The target was the head-to-tail stopper.

Target sequence: MMDDWRVPVTRIRTADAGVDQYGEPIPGAEAQETLPAGMFAPGASSEPVTPGAAPVITSPTVYWPGQWPDVIASDVLLIAGVRYQVEGDPARWPMGLVATLRAVTEASQ

Starting minibinder sequence: SEKERLIRIGKNLVVALMQLILEYVDKLSPEERQEFYDFAEEHIRKFVKATKGYEELKEFRELFLEFLRALRAENFEEARRIKEETMRKLQ

The two are predicted to dock like this:
């Protein structure tokens, strides 16, 4: 039951392949790495209390209690079939690692 | 600043966890819920302890503990009300 809180997380990190003979960036290979399963909140919108007010929106978030996987701001996380860009450096809390995310659609190329 | 960023992330985390907890409880049988509440309490209290140095998170710590109390009482209407109140304070 407690493991059902956590979902599989795959880190997608693009290698730095340098530049070609013309100084153009060489596309780096994507490397996938399985991270410890994390607690994933996909984000939400709250209905405004006041008519005409903007809704309150929370960002998608993954939390690893008691663990600090290697995650950096350039990483993409694959969670439940959806790619999420890591937004800024993950927060290294004493109780674990917290990454704030933004969903990336597959159609965006 | 780094401190301001960590405070924003901490506030967002409280709301995200409240939301996740309520969504997950809804999927559990009554028999499964007690172990789940023990797990939720453990993590809520770890957050409260770990963030004591951040005065800016005091209100969020208090709301999280009120949420835990409502959750343990299985007063889900009150737990949802606390989550909504907490979300509004993100602004």
């Amino acid at each position: 039951m407690m493991d059902d809180w956590r979902v599989p997380v795959t880190r997608i990190r693009t290698a730095d392949a340098g530049v070609d003979q013309y100084g153009e960036p060489i596309p780096g290979a994507e490397a996938q790495e399985t991270l410890p399963a994390g607690m994933f909140a996909p984000g939400a919108s709250s209905e405004p209390v006041t008519p005409g007010a903007a809704p309150v929106i929370t960002s998608p978030t993954v939390y690893w209690p008691g663990q600090w996987p290697d995650v950096i701001a350039s990483d993409v996380l694959l969670i439940a079939g959806v790619r999420y860009q890591v937004e800024g450096d993950p927060a290294r809390w004493p109780m674990g690692l917290v990454a704030t995310l933004r969903a990336v659609t597959e159609a965006s190329q | 600043s780094e401190k301001e960023r960590l405070i924003r992330i901490g506030k967002n985390l409280v709301v995200a966890l409240m939301q996740l907890i309520l969504e997950y409880v809804d999927k559990l049988s009554p028999e499964e819920r007690q172990e789940f509440y023990d797990f939720a309490e453990e993590h809520i209290r770890k957050f409260v302890k770990a963030t004591k140095g951040y005065e800016e998170l005091k209100e969020f710590r208090e709301l999280f503990l009120e949420f835990l109390r409502a959750l343990r009482a299985e007063n889900f209407e009150e737990a949802r009300r606390i989550k909504e109140e907490t979300m509004r304070k993100l602004q």

All structures and effects on binding described here were computed, and none was measured.

The first variant changed binder valine 15 to glycine and alanine 16 to tryptophan, and predicted affinity fell below that of the starting design, which remained the reference. In helix 1, Val15 had packed on target Thr58, while Ala16 had grazed target Ala41 and Thr61. The variant could not be placed reliably. Glycine may have loosened the helix, or tryptophan may have lacked room.

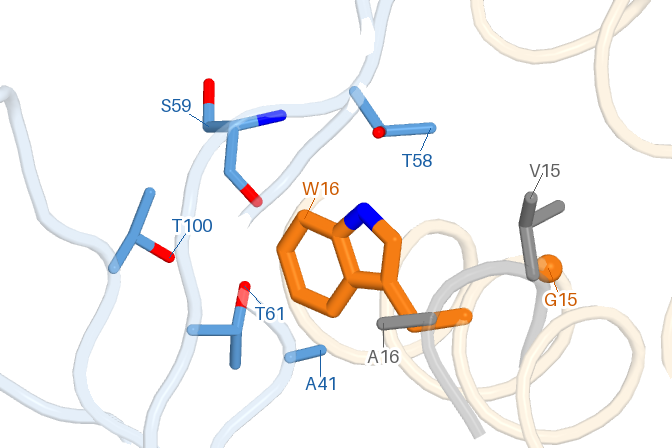
Binder valine 15 to glycine and alanine 16 to tryptophan near target Ala41, Thr58 and Thr61, with old side chains gray, new ones orange and target residues blue. These views use one predicted model apiece and draw its polar contacts as dashes; the text goes by what most predictions agree on, which may be fewer bonds.

Changing isoleucine 9 to glutamate and leucine 13 to isoleucine in the binder was expected to leave affinity about intact. Glu9 kept target Ala91 but lost Val98, while Ile13 traded target Tyr63 for Ala91 and Trp93. The pose shifted, and new contacts farther along helix 1 perhaps offset those lost by binder Arg5 and Leu6.

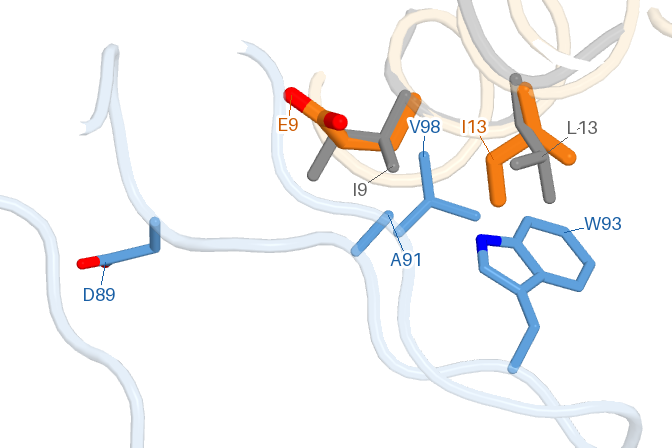
Binder isoleucine 9 to glutamate and leucine 13 to isoleucine near target Ala91, Trp93 and Val98, with the old binder laid onto the new pose.

Predicted affinity after changing binder glutamate 35 to aspartate stood level with the reference. The shorter helix 2 side chain left target Met1 and only brushed Met2, suggesting that the original contact contributed little.

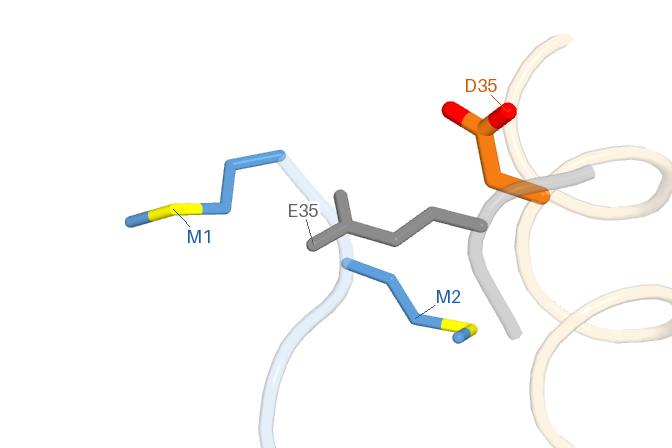
Binder glutamate 35 to aspartate beside target Met1 and Met2.

Modelled binding after changing binder alanine 16 to tyrosine and phenylalanine 39 to leucine moved downward. Phe39 had rested against target Met2, Trp5 and Met39, and no dependable pose showed what replaced those contacts. Both variants with a large ring at position 16 had now fared worse, hinting at crowding near target Ala41 and Thr61, although neither isolated it.

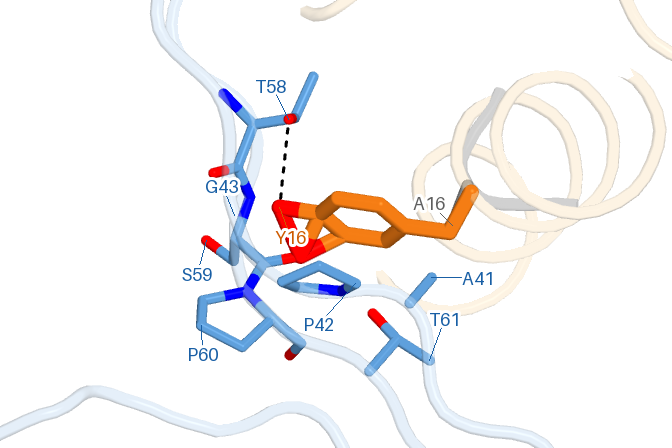
Binder alanine 16 to tyrosine near target Ala41, Thr58 and Thr61.

With binder isoleucine 9 changed to glutamine and glycine 10 to alanine, predicted affinity was flat. Gln9 kept target Ala91 and hydrogen-bonded to the target backbone at Asp89, and the added methyl of Ala10 met target Trp93. Contacts lost elsewhere, with target Thr58 and Val49, may have cancelled these gains.

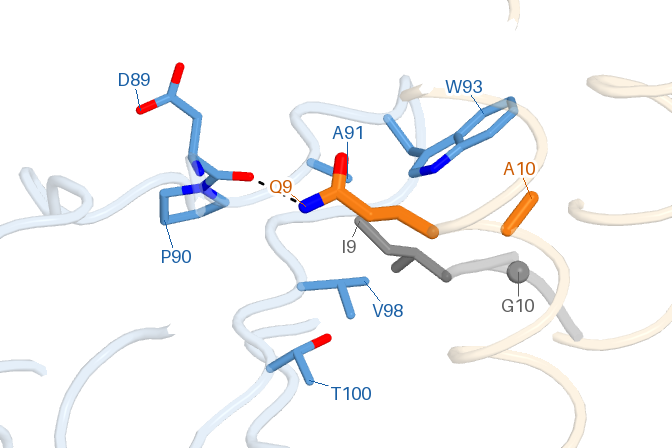
Binder isoleucine 9 to glutamine and glycine 10 to alanine near target Asp89, Ala91 and Trp93.

Changing asparagine 12 to serine and methionine 87 to tryptophan in the binder was expected to lower affinity. Asn12 had hydrogen-bonded to target Thr61 and the Ser59 backbone, and Met87, in helix 4, had lain against target Ser45, Ser46 and Val56. The new arrangement was uncertain, but serine may have been too short or tryptophan too bulky.

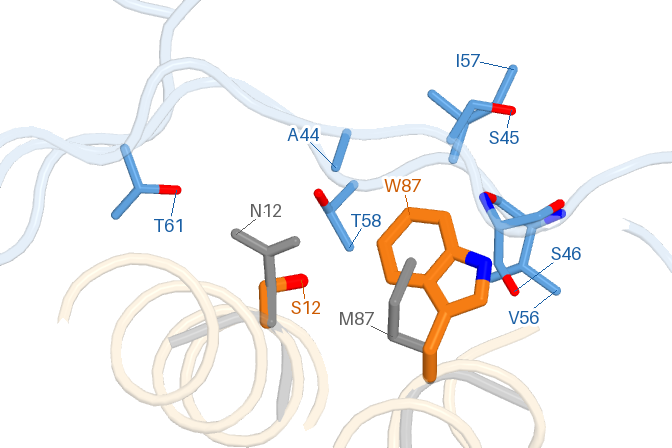
Binder asparagine 12 to serine and methionine 87 to tryptophan near target Ser46, Val56 and Thr61, with the variant laid onto the earlier pose.

Predicted affinity after changing binder leucine 13 to phenylalanine and glutamate 32 to aspartate roughly matched the reference. Phe13 covered target Tyr63 and Val98 as leucine had, so this hydrophobic patch apparently accepted either shape. Both acids at position 32 scarcely reached target Met1.

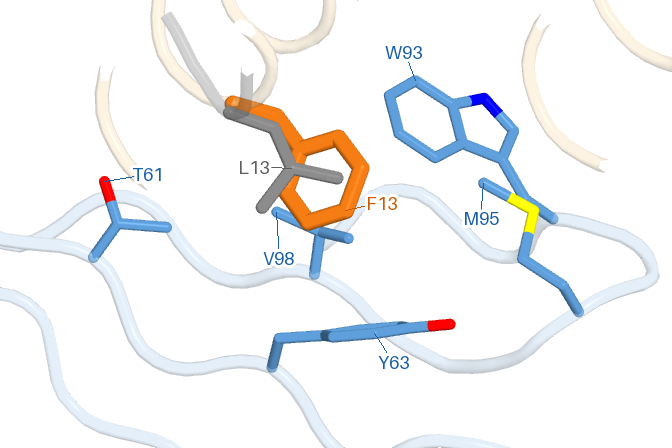
Binder leucine 13 to phenylalanine near target Tyr63 and Val98.

Modelled binding after changing binder arginine 5 to methionine declined. Arg5 had leaned on target Asp89 and hydrogen-bonded to its backbone, whereas the variant had no convincing pose. Losing a positive, hydrogen-bond-donating group beside an acid was a plausible cause, although the earlier shifted pose had shed these contacts without penalty.

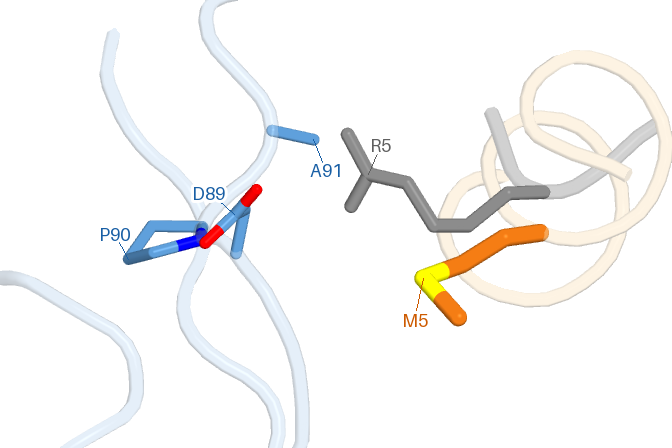
Binder arginine 5 to methionine near target Asp89, Pro90 and Ala91.

With binder phenylalanine 39 changed to valine and histidine 43 to methionine, predicted affinity held steady. Val39 retained only target Met2, while Met43 left target Pro65 for Trp5, Met39 and Tyr63. The methionine, a helical turn away, seemed to cover the surface that the ring had vacated.

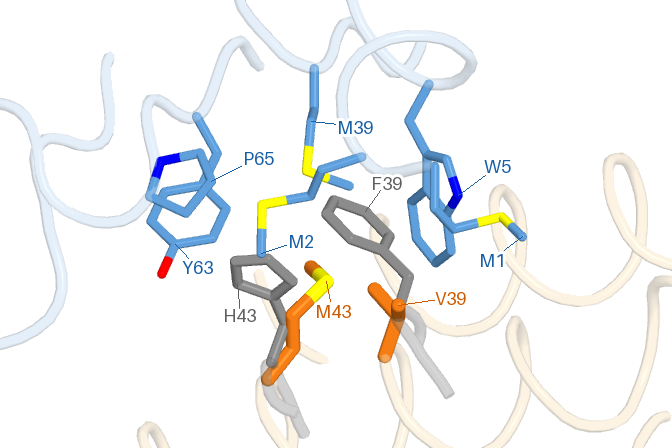
Binder phenylalanine 39 to valine and histidine 43 to methionine near target Met2, Trp5, Met39 and Tyr63.

Changing leucine 28 to alanine and phenylalanine 36 to valine in the binder was expected to raise affinity greatly, and this variant became the reference. Loop position 28 made no lasting target contact in either form, and Val36 packed on target Trp5 as phenylalanine had. Binder Ala16 settled onto target Thr61, while hydrogen bonds to target Thr61 and Asp4 disappeared. Smaller side chains may have let the helices seat better, but the contacts neither explained so large a gain nor showed which change produced it.

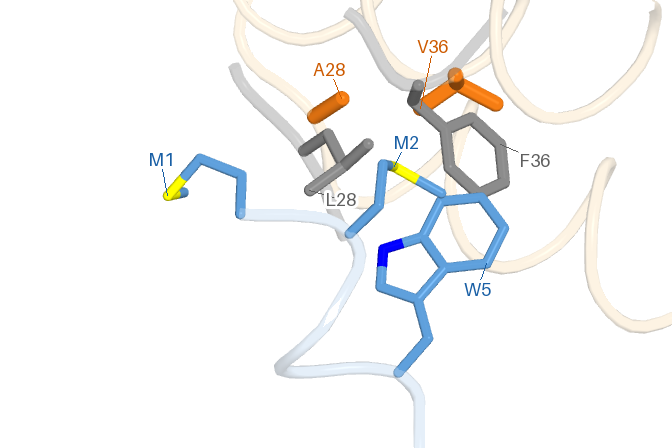
Binder leucine 28 to alanine and phenylalanine 36 to valine, with target Met1, Met2 and Trp5.

Predicted affinity after changing binder phenylalanine 39 to isoleucine stood above that of the reference, and the change was carried forward. Ile39 kept target Trp5 but gave up Met2 and Met39. Since contact diminished, the benefit presumably lay in a better fit beside the tryptophan.

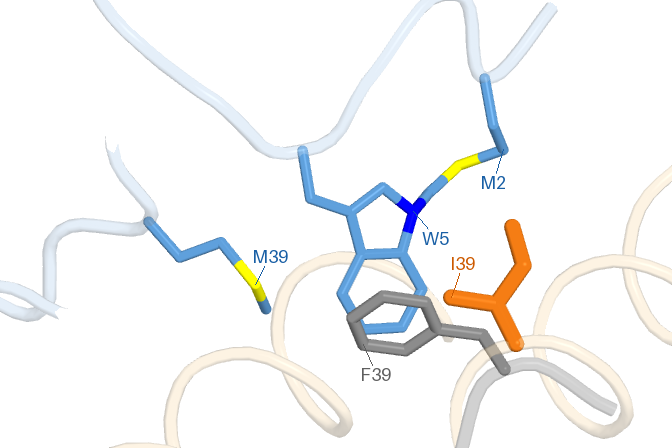
Binder phenylalanine 39 to isoleucine near target Met2, Trp5 and Met39.

Modelled binding after changing binder glutamate 84 to leucine moved neither up nor down. Leucine could not keep the hydrogen bond to target Ser46, but binder Met87 picked up target Val56 and binder Gln91 bonded to the target backbone at Ile57, possibly compensating.

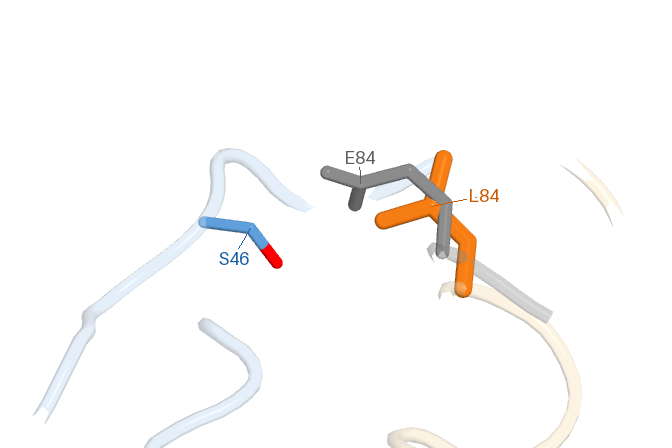
Binder glutamate 84 to leucine beside target Ser46.

With binder leucine 17 changed to tryptophan and methionine 87 to glutamine, predicted affinity was sharply down. Leu17 had touched target Tyr63, and Met87 had spanned target Ala44, Ser46 and Thr58. No trustworthy pose emerged, leaving excess bulk at position 17 and added polarity at 87 as possible causes.

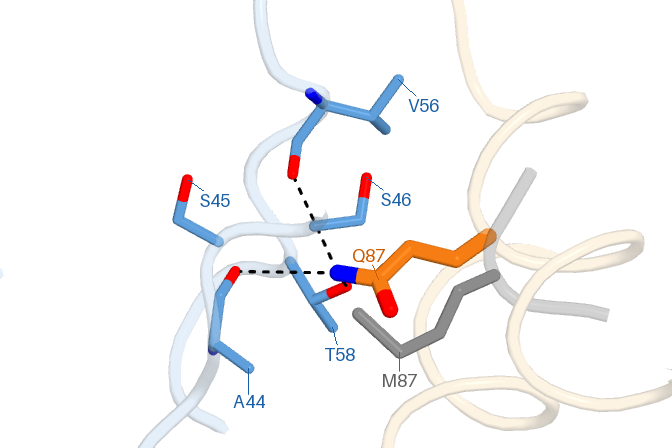
Binder methionine 87 to glutamine near target Ala44, Ser46 and Thr58.

Changing isoleucine 9 to alanine and isoleucine 39 to phenylalanine in the binder was expected to lower affinity greatly. Ala9 only skimmed target Ala91 and Val98, where isoleucine had packed. Phe39 regained target Met39 as binder His43 lost it. Undoing the favorable change at position 39 probably contributed, but the two effects could not be separated.

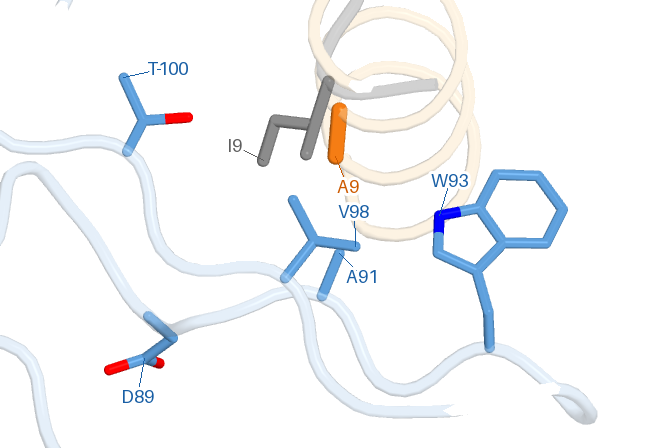
Binder isoleucine 9 to alanine near target Ala91, Trp93 and Val98.

Predicted affinity after changing binder isoleucine 9 to glycine and tyrosine 24 to lysine exceeded that of the reference, and both changes were kept. Lys24 preserved packing on target Trp5, lost Met2 and added a hydrogen bond to the target backbone at Asp4. Gly9 made little contact, yet its neighbors engaged: binder Arg5 formed a salt bridge with target Asp89, Leu6 a backbone hydrogen bond to target Trp93, and Asn12 a hydrogen bond to target Thr100. Glycine may have let helix 1 approach more closely, and lysine may have suited the target's acidic N-terminal stretch, but neither was tested alone.

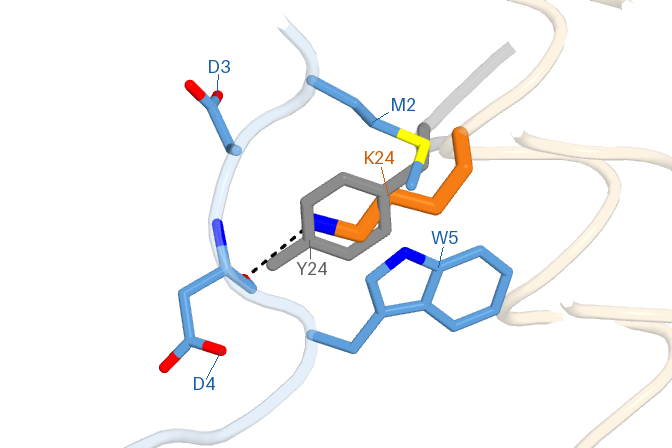
Binder tyrosine 24 to lysine near target Met2, Asp4 and Trp5.

Modelled binding after changing binder isoleucine 39 to tyrosine stayed about where it was. Tyr39 held target Trp5 but not Met2, and the salt bridge from binder Arg5 was lost. An aromatic ring at position 39 was therefore apparently tolerable in this setting.

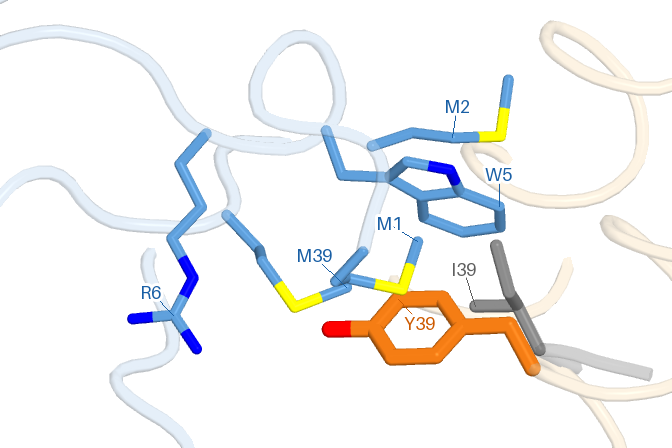
Binder isoleucine 39 to tyrosine near target Met2, Trp5 and Met39.

With binder leucine 20 changed to proline and isoleucine 39 to threonine, predicted affinity dropped steeply. Leu20 had nestled against target Trp5 and Met39, whereas Pro20 hardly reached the latter. Thr39 kept target Trp5 but lost Met2. Proline lacks the amide hydrogen that a helix needs and may have distorted helix 1, though the polar threonine could have shared the blame.

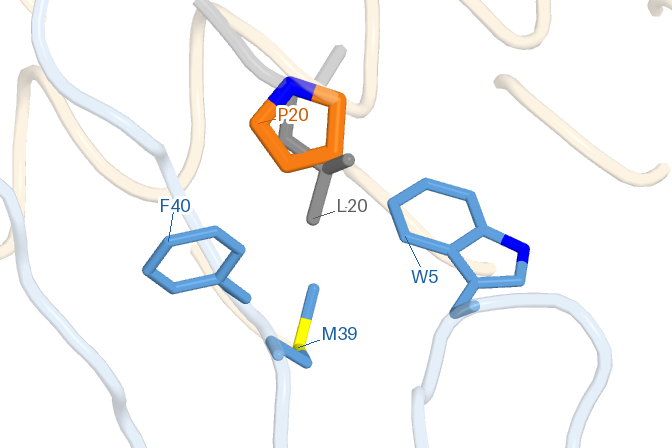
Binder leucine 20 to proline near target Trp5, Met39 and Phe40.

Changing glutamate 35 to valine and leucine 90 to serine in the binder was expected to leave affinity much the same. Position 35 switched from target Met2 to Met1, and Ser90 largely withdrew from target Thr58. Both positions appeared peripheral.

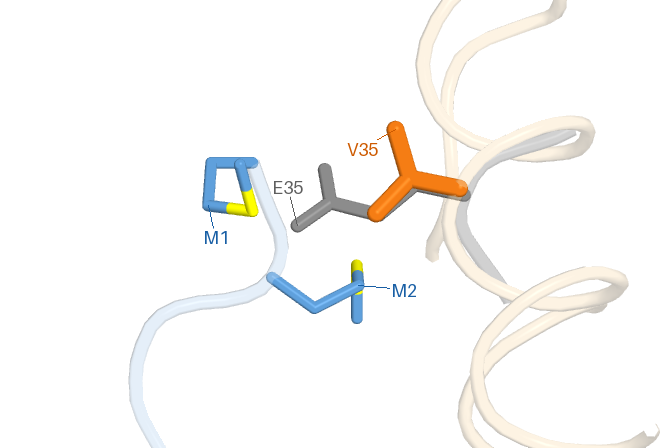
Binder glutamate 35 to valine beside target Met1 and Met2.

Predicted affinity after changing binder leucine 6 to lysine and glutamate 84 to tyrosine stood level with the reference, which was retained. Lys6 kept its hold on target Trp93 and exchanged packing on target Ala91 and Arg92 for a hydrogen bond to the latter's backbone. Tyr84 added target Val56, perhaps balanced by binder Met87 losing target Ala44 and Ser45.

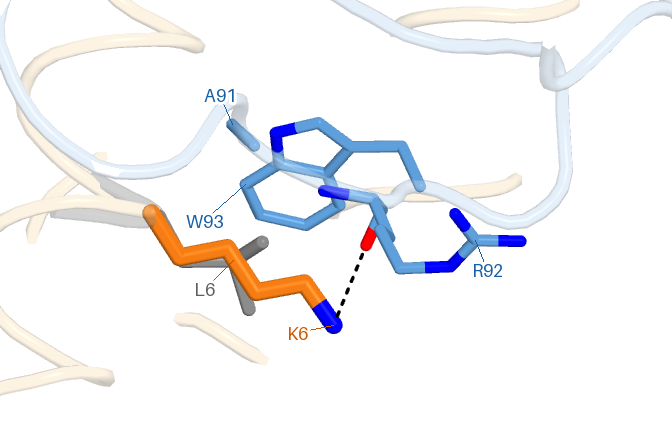
Binder leucine 6 to lysine near target Ala91, Arg92 and Trp93.

The best design, predicted to bind far better than the start, combined isoleucine 9 to glycine, tyrosine 24 to lysine, leucine 28 to alanine, phenylalanine 36 to valine and phenylalanine 39 to isoleucine.

Final sequence: SEKERLIRGGKNLVVALMQLILEKVDKASPEERQEVYDIAEEHIRKFVKATKGYEELKEFRELFLEFLRALRAENFEEARRIKEETMRKLQ

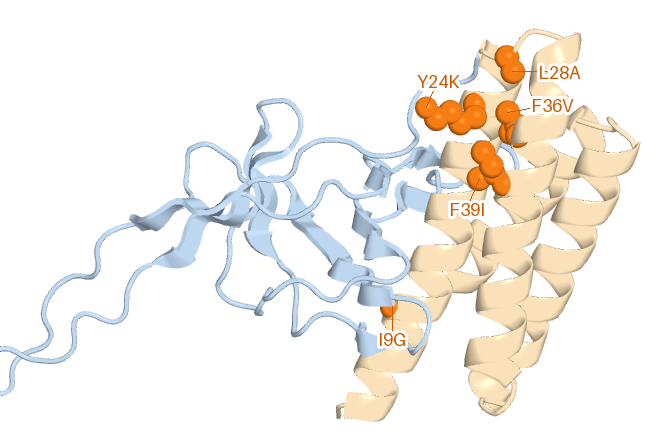
The final complex, with the target pale blue, the binder pale orange and side chains that differ from the start as orange spheres.

The predictions favored a binder that surrounded target Trp5 with aliphatic side chains, namely Leu20, Ile21, Val36, Ile39 and the stem of Lys24. Among the retained changes, only Ile39 was shown to help by itself. Along binder helix 1, they favored arginine at 5 facing target Asp89, a hydrogen-bonding asparagine at 12, a hydrophobic residue at 13 against target Tyr63 and Val98, and a small one at 16. Position 9 needed no side chain, at least alongside Lys24. Binder Leu6, Thr51, Tyr54 and Leu57 enclosed target Trp93, and the flexible Met87 lay across target Ala44 to Ser46, while binder positions 35, 84 and 90 tolerated substitution.

The predictions disfavored methionine at binder position 5. On the evidence of paired changes only, they also argued against glycine at 15, large rings at 16 or 17, proline at 20, and tryptophan or glutamine at 87.